Exploring a nanobody interface with primosomal replication protein N

A tryptophan on a helix is the landmark of this site on primosomal replication protein N from Pseudomonadota. The binder is a nanobody. All structures and binding outcomes here are computed predictions, not measurements.

Target: MNCITLSGKLVERKALRYTPAGVAVSEGWLQHSSSQIESGVERLVEVEIAVVALGENARWLQAAPLGGAVKLTGFLAAKSRNSKAPVLHVNTLEFLEGNENGSILQEEG

Starting binder: QVQLQESGGGLVQAGGSLRLSCAASGTTSSIYATGWYRQAPGKERELVAGISRNGITIYADSVKSRFTISRDNAKNTVYLQMNSLKPEDTAVYYCAAREFGEAYYSYWGQGTQVTVSS

Co-folded model of the target and the binder:
């Protein structure tokens, strides 16, 4: 099983590009922040992870407001064959309300 | 669990307009995105336009500025307004819906023919 769900702010996004076969590619960075309980102790967690989307999903990622809150699903893969750096490959992307200046916490219902 | 029914296709002269409708029924609260796709004979099915649950829209480059996707949440209906139609827009147009967390579209309508004569 390689299935990741992660929410955060889309803090960076490269210009849309295309593979030689004409497949759209969008690349960006997701900044996640949450409070977690680990061994009975609450800690603040912050992490940035590279994200990539292909085809139609690239257009969804490009349409997302920069700095906006998103919830992503996808899978992890290595950035390159010889890298330990992970990239999140996007399957789905949900835009959350308040996407101009909103945070995930403001979208909690 | 989600059923989609397209309507509004037909024959139109180049430069004309049509509005397609996609009525959704069933468990529509699980839908992450609804899209319009088209397929001309001998070609691969291609994205035309999509709308997310919170109203963000996407368009294929070939239809940008001519087509507008919109949604009426009270009617569970997504519309595709097609203006300035060209013969190359001739295709079967399909409505499709995709649930959050799914890698692919699970629900498809039966399609509606759009034919643009020159």
């Amino acid at each position: 099983m390689n299935c990741i769900t992660l929410s955060g702010k889309l803090v960076e996004r490269k210009a849309l590009r295309y593979t030689p076969a004409g497949v759209a590619v969008s690349e960006g960075w997701l900044q996640h922040s949450s409070s977690q309980i680990e061994s009975g102790v609450e800690r603040l967690v912050e992490v940035e992870i590279a994200v990539v989307a292909l085809g139609e999903n690239a257009r969804w990622l490009q349409a997302a407001p920069l700095g906006g809150a998103v919830k992503l699903t996808g899978f992890l893969a290595a950035k390159s064959r010889n890298s330990k750096a992970p990239v999140l490959h996007v399957n789905t992307l949900e835009f959350l309300e308040g996407n101009e200046n909103g945070s995930i916490l403001q979208e909690e219902g | 669990q989600v059923q989609l029914q397209e309507s509004g296709g037909g024959l139109v002269q180049a430069g004309g307009s049509l509005r397609l409708s996609c009525a959704a029924s069933g468990t529509t609260s699980s839908i992450y995105a609804t899209g319009w796709y088209r397929q001309a004979p001998g070609k691969e099915r291609e994205l035309v336009a999509g709308i997310s649950r919170n109203g963000i829209t996407i368009y294929a480059d070939s239809v940008k500025s001519r087509f507008t996707i919109s949604r009426d949440n009270a009617k569970n209906t997504v519309y595709l307004q097609m203006n300035s139609l060209k013969p190359e827009d001739t295709a079967v147009y399909y409505c499709a819906a995709r649930e959050f967390g799914e890698a692919y579209y699970s629900y498809w309508g039966q399609g509606t023919q759009v034919t643009v004569s020159s």

Numbering is sequential along each chain. Initially, the binder's CDR2 loop covers target Trp60 and Phe95, while CDR1 and CDR3 reach the strand around target Thr92. Each step changes the incumbent, the best design so far.

Step 1. Binder Ser52 rests on target Trp60 and Phe95, while Asn54 and Tyr105 hydrogen-bond to the target's Phe95 backbone and Glu56, respectively. Is S52P/N54F/Y105G something I'd regret ordering?

Result: Probably; predicted binding gets worse. The binder shifts, Pro52 meets target Ala63 and Phe95, Phe54 meets target Leu96 and Glu97, and Gly105 loses contact. The missing hydrogen bonds may contribute.

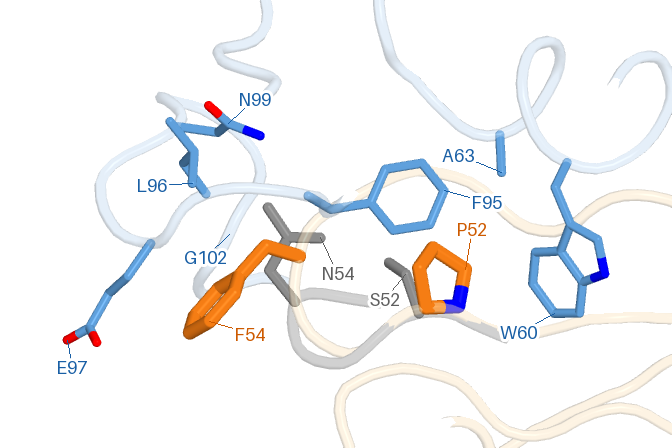
N54F and S52P near target Trp60, Phe95 and Glu97, with the old binder overlaid on the new pose (old side chains gray, new orange, target blue). Here and below, any dashes link polar atoms that lie close in one sampled model; the discussion ignores those that don't recur across predictions.

Step 2. Binder Tyr32 lies along target Thr92 to Glu94, bonding to the backbone. Phe100 touches target Lys71, Thr73, Thr92 and Glu94, and Glu102 grazes target Asn91 and Thr92. Is binding worse or better with Y32L/F100A/E102H?

Result: Better, as modelled, and this becomes the incumbent. Leu32 touches target Glu94, Ala100 has no lasting contact, and His102 grazes target Thr92. Binder Asn54 and Arg98 also lose polar bonds, so the contacts leave the gain unexplained.

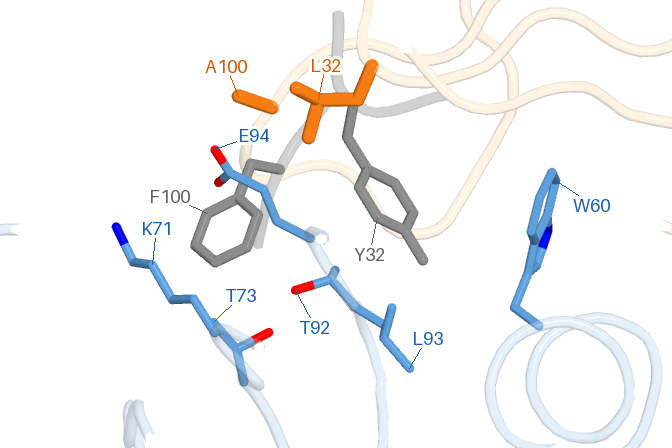
F100A and Y32L near target Lys71, Thr92 and Glu94.

Step 3. Binder Ile56 nestles among target Trp60, Ala63, Pro65 and Phe95. Would I56V hurt the binder's grip?

Result: No, binding is expected to hold steady, and the incumbent stays. Valine gives up only target Pro65, apparently preserving enough hydrophobic contact.

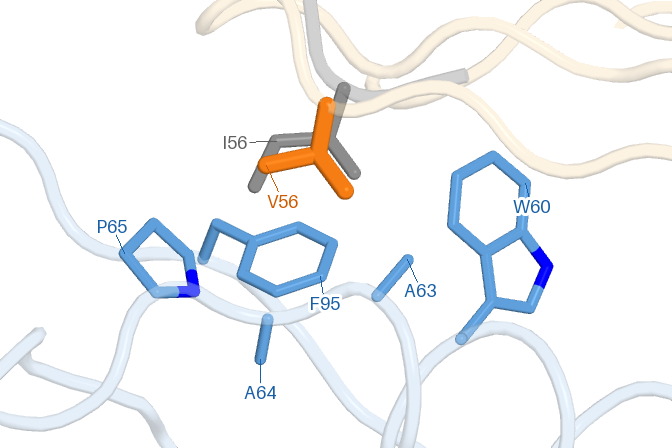
I56V among target Trp60, Ala63, Pro65 and Phe95.

Step 4. Binder Arg98 brushes target Leu93, Gly101 has no regular partner, and Tyr105 bonds to target Glu56. Would R98Y/G101Y/Y105H bind more weakly than the incumbent, or more strongly?

Result: Far more weakly, by prediction, with no reliable placement. Losing arginine and tyrosine near an acidic surface may matter, but the changes cannot be separated.

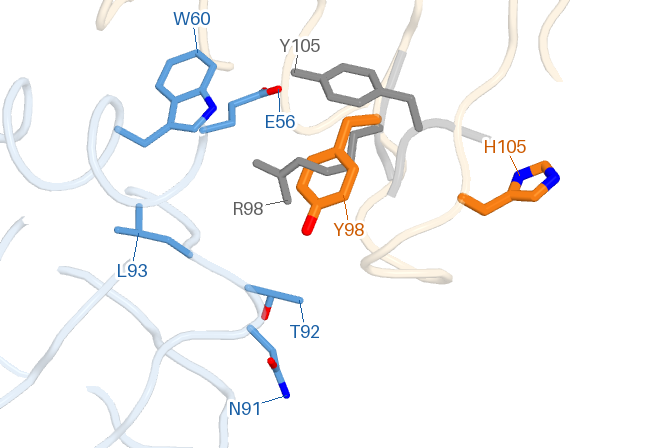
R98Y and Y105H overlaid on the earlier pose, near target Glu56 and Leu93.

Step 5. Binder Ile58 lies against target Arg59 and Trp60. Is I58Y predicted to bind more strongly?

Result: No, predicted binding is far weaker, and the binder's position becomes uncertain. Tyrosine's ring is probably too bulky this close to the helix.

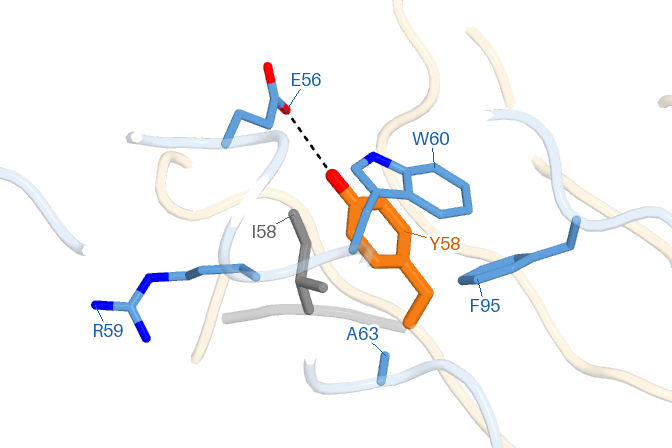
I58Y beside target Glu56, Arg59 and Trp60.

Step 6. Binder Gly50 and Ile51 skim target Trp60, and Asn54 touches target Phe95. Would G50L/I51V/N54D be a step backward?

Result: Yes, modelled binding worsens sharply, leaving no dependable pose. Leucine may crowd the tryptophan, or aspartate may repel nearby target glutamates.

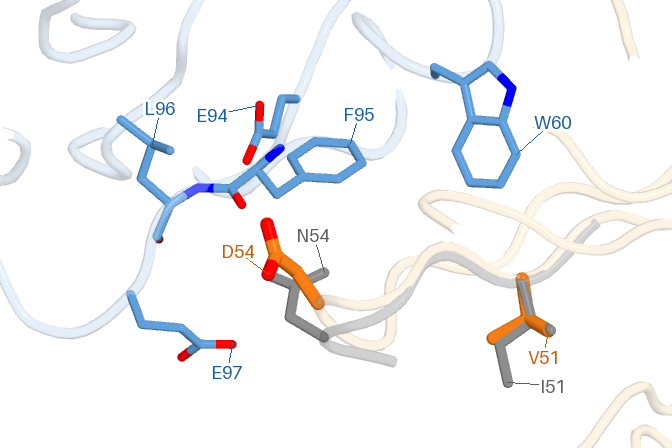
N54D and I51V overlaid on the earlier pose, near target Trp60 and Phe95.

Step 7. Binder Ile56 still occupies the patch of target Trp60, Ala63, Pro65 and Phe95. Would I regret ordering I56G?

Result: Probably; predicted binding gets much worse. Gly56 scarcely reaches the target, and the binder shifts, with Asn54 gaining a bond to the target's Phe95 backbone. Since valine is tolerated, lost hydrophobic packing is the likely cause.

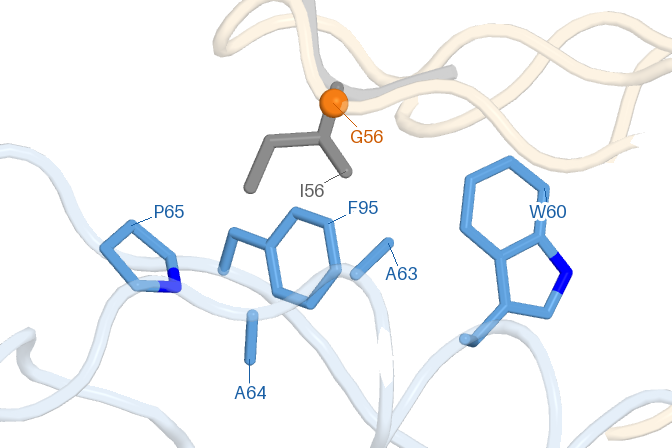
I56G facing target Trp60, Ala63, Pro65 and Phe95.

Step 8. Binder Leu32 leans on target Glu94. Is binding worse or better with L32N?

Result: Better in the prediction, and the change carries forward. Asn32 only brushes target Leu93 and Glu94, while binder Ile58 gains contact with target Glu56. A small polar residue may suit this charged edge better than leucine.

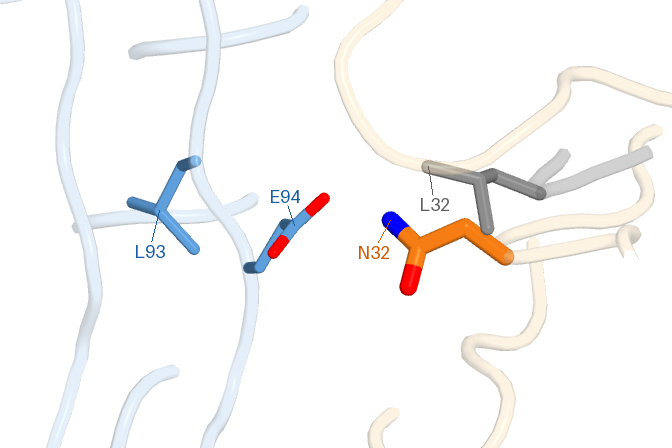
L32N beside target Leu93 and Glu94.

Step 9. Binder Thr57 grazes target Ala63, Ile58 presses on target Glu56, Arg59 and Trp60, and Arg98 skims target Glu56, Trp60 and Leu93. Would T57S/I58M/R98T loosen the grip?

Result: Yes, it is predicted to weaken binding. Ser57 and Met58 keep the same partners, but Thr98 has none, and binder Ile56 leaves target Trp60. Either loss could contribute.

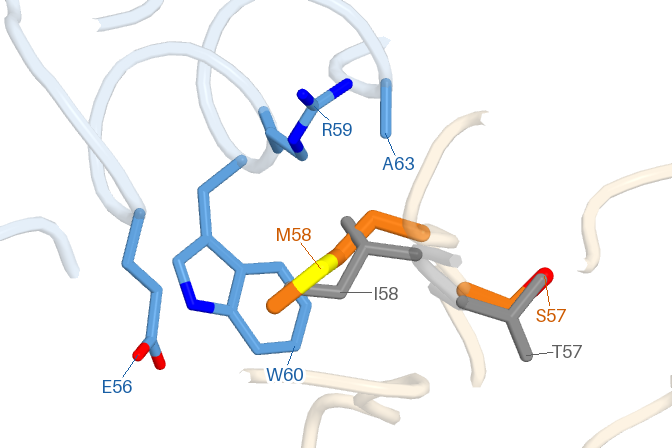
I58M and T57S along target Glu56, Arg59, Trp60 and Ala63.

Step 10. Binder Gly50 skims target Trp60, Asn54 touches target Phe95, and Tyr105 bonds to target Glu56. Would G50D/N54Q/Y105S be weaker than the incumbent, or stronger?

Result: Weaker, most likely, as computed. Gln54 adds a bond to the target's Phe95 backbone and Asp50 meets target Trp60. However, Asp50 sits close to target Glu56 and Ser105 loses contact, so repulsion and a missing bond may outweigh those gains.

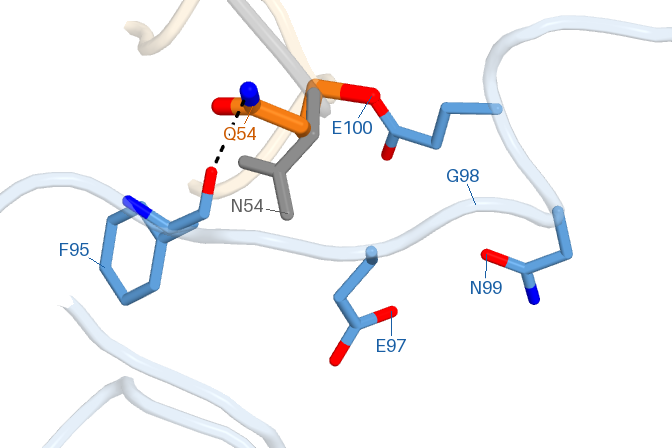
N54Q near target Phe95 and Glu97.

Step 11. Binder His102 just reaches target Thr92. Is H102E predicted to bind more strongly?

Result: No, the prediction is comparable, so histidine stays. Glutamate makes the same faint contact. This reversal suggests that the gain in step 2 comes mainly from binder position 32, position 100 or both.

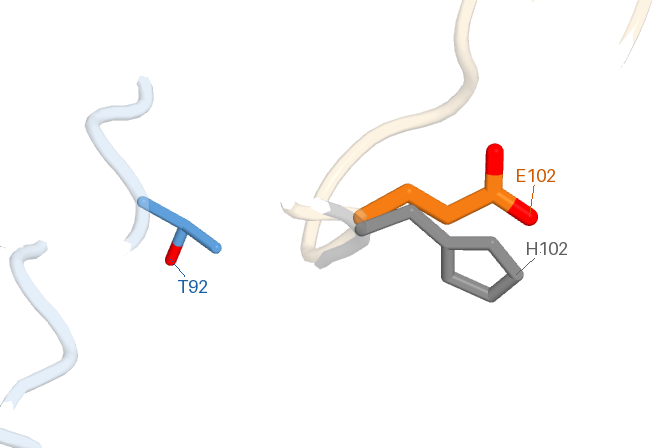
H102E beside target Thr92.

Step 12. Binder Ile58 rests on target Glu56, Arg59 and Trp60, Tyr59 grazes target Arg59, and Ala103 skims target Asn91 and Thr92. Would I58E/Y59D/A103G set the binder back?

Result: Yes, predicted binding falls steeply, with no trustworthy placement. Replacing hydrophobic packing with negative charge near target Glu56 is one plausible cause.

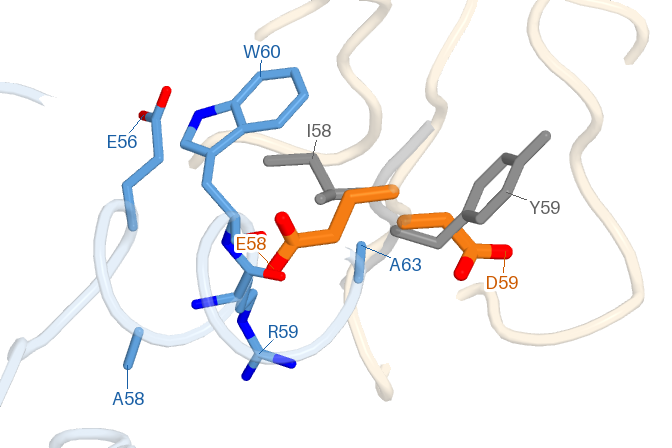
I58E and Y59D overlaid on the earlier pose, near target Glu56, Arg59 and Trp60.

Step 13. Binder Gly50 and Thr57 brush target Trp60 and Ala63, respectively, and Ser52 touches target Trp60 and Phe95. Is G50D/S52T/T57S an order I'd regret?

Result: Probably; computed binding is far worse and the pose is unresolved. As in step 10, Asp50 may repel target Glu56, though it is never tested alone.

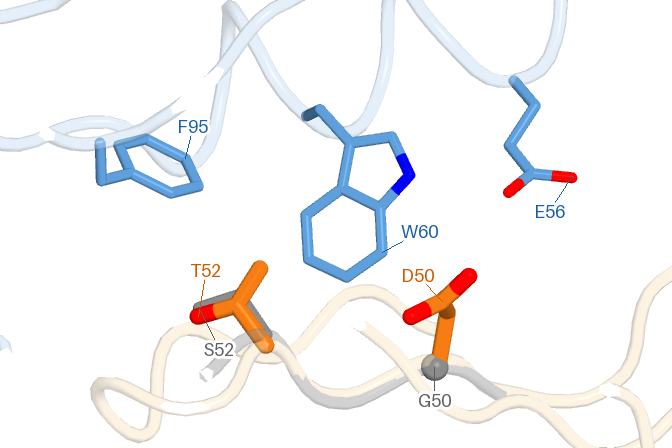
S52T and G50D overlaid on the earlier pose, near target Glu56, Trp60 and Phe95.

Step 14. Binder Ser52 sits against target Trp60 and Phe95. Is binding worse or better with S52F?

Result: Neither; predicted binding is about the same, and serine stays. Phe52 keeps both partners and adds target Glu94, which also bonds to binder Asn32. Binder Ala33 loses target Trp60, perhaps cancelling the benefit.

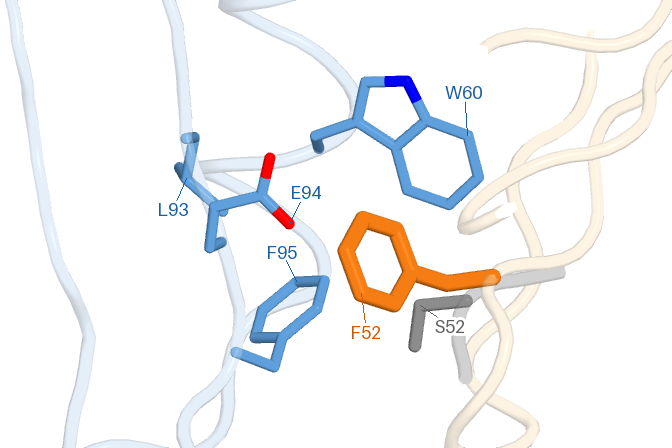
S52F against target Trp60, Glu94 and Phe95.

Step 15. Binder Arg98 lightly touches target Glu56, Trp60 and Leu93. Would R98M hurt the binder's grip?

Result: Yes, it greatly weakens modelled binding. Met98 finds no lasting partner. Such faint lost contacts hardly explain the drop, but arginine may attract target Glu56 at a distance or support the shape of CDR3.

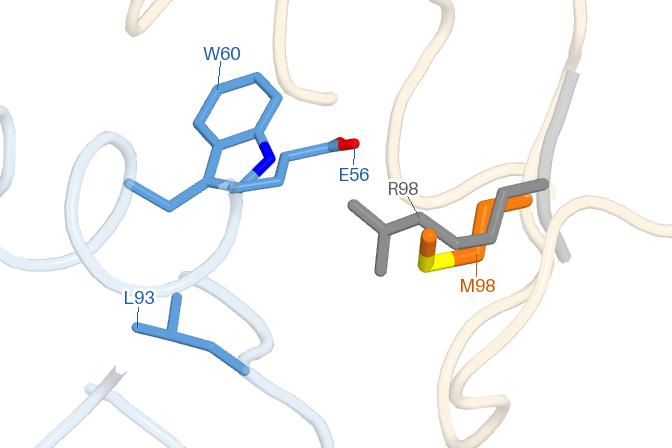
R98M near target Glu56, Trp60 and Leu93.

Step 16. Binder Asn54 touches target Phe95, Ile56 fills the patch around target Trp60, and His102 grazes target Thr92. Would N54S/I56G/H102K bind more weakly, or more strongly?

Result: Much more weakly, by prediction. Ser54 and Lys102 keep similar contacts and binder Arg53 gains a salt bridge to target Glu97, but Gly56 hardly reaches the patch. Step 7 suggests that I56G is enough to explain the loss.

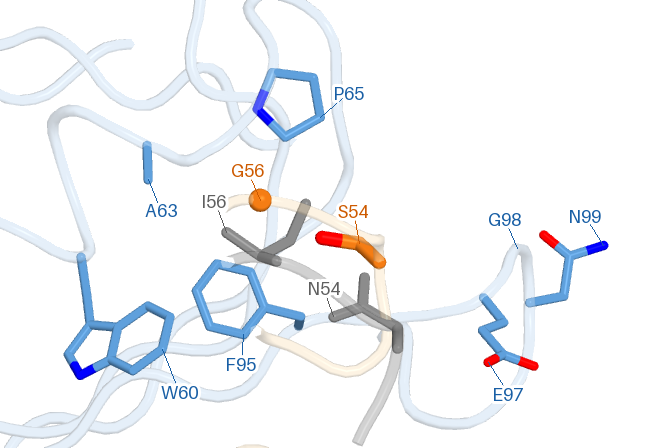
N54S and I56G near target Trp60, Ala63 and Phe95.

Step 17. Binder Ser52 contacts target Trp60 and Phe95, while Gly55 and Tyr59 skim target Leu105 and Arg59, respectively. Is S52L/G55H/Y59F predicted to bind more strongly?

Result: No, predicted binding is weaker. Leu52 keeps both aromatic partners, Phe59's backbone bonds to target Arg59, and His55 makes no stable contact. The binder shifts, pulling its Ala33 and Asn54 off target Trp60 and Phe95, which may account for the decline.

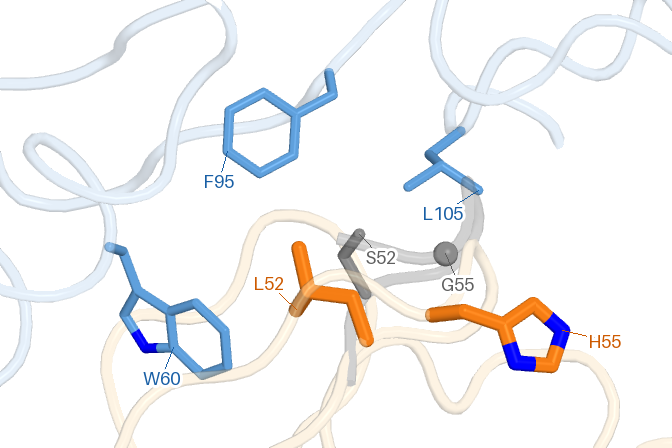
S52L and G55H near target Trp60, Phe95 and Leu105.

Step 18. Binder Arg53 leans on target Asn99. Would R53A be a step backward?

Result: No, the prediction is more like standing still, and the incumbent stays. Ala53 loses the contact, suggesting it contributes little.

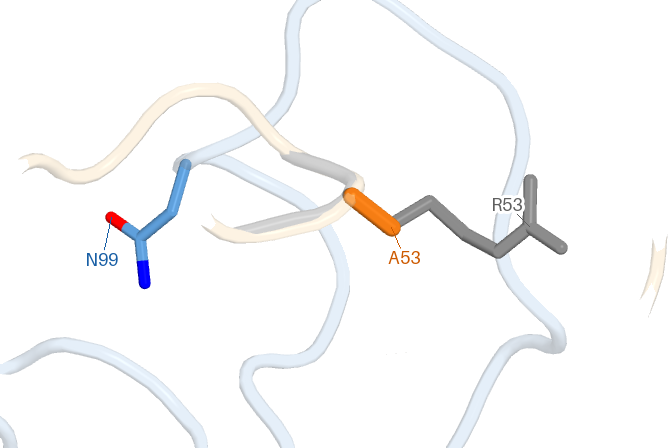
R53A beside target Asn99.

The best design is the incumbent from step 8, carrying Y32N/F100A/E102H. It is predicted to bind far better than the start, with moderate confidence in its modelled interface.

Final binder: QVQLQESGGGLVQAGGSLRLSCAASGTTSSINATGWYRQAPGKERELVAGISRNGITIYADSVKSRFTISRDNAKNTVYLQMNSLKPEDTAVYYCAAREAGHAYYSYWGQGTQVTVSS

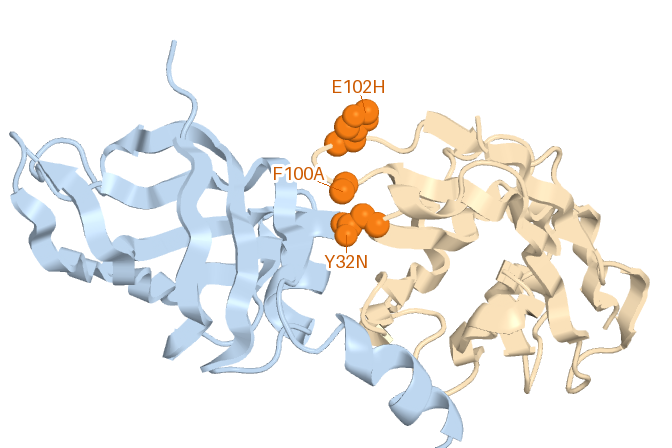
The whole final complex, target pale blue and binder pale orange, with side chains that differ from the start as orange spheres.

The predictions favor a binder that covers target Trp60 and Phe95 with Ala33, Ser52, Asn54 and, especially, medium-sized hydrophobic residues: isoleucine or valine at 56 and isoleucine at 58. Around target Glu56, they favor keeping binder Arg98 and probably Tyr105, which is never changed alone. Binder Tyr37 and Leu47 also meet that glutamate, and Asp61 pairs with target Arg59, though these framework positions are untested.

At the target's strand, they favor asparagine over leucine at binder position 32 and need no aromatic ring at 100. Binder positions 53 and 102 tolerate alanine and glutamate, respectively, and 52 accepts phenylalanine. They disfavor glycine at 56, tyrosine at 58 and methionine at 98, and, judging only from combined changes, replacing Gly50 or bringing acidic side chains close to target Glu56.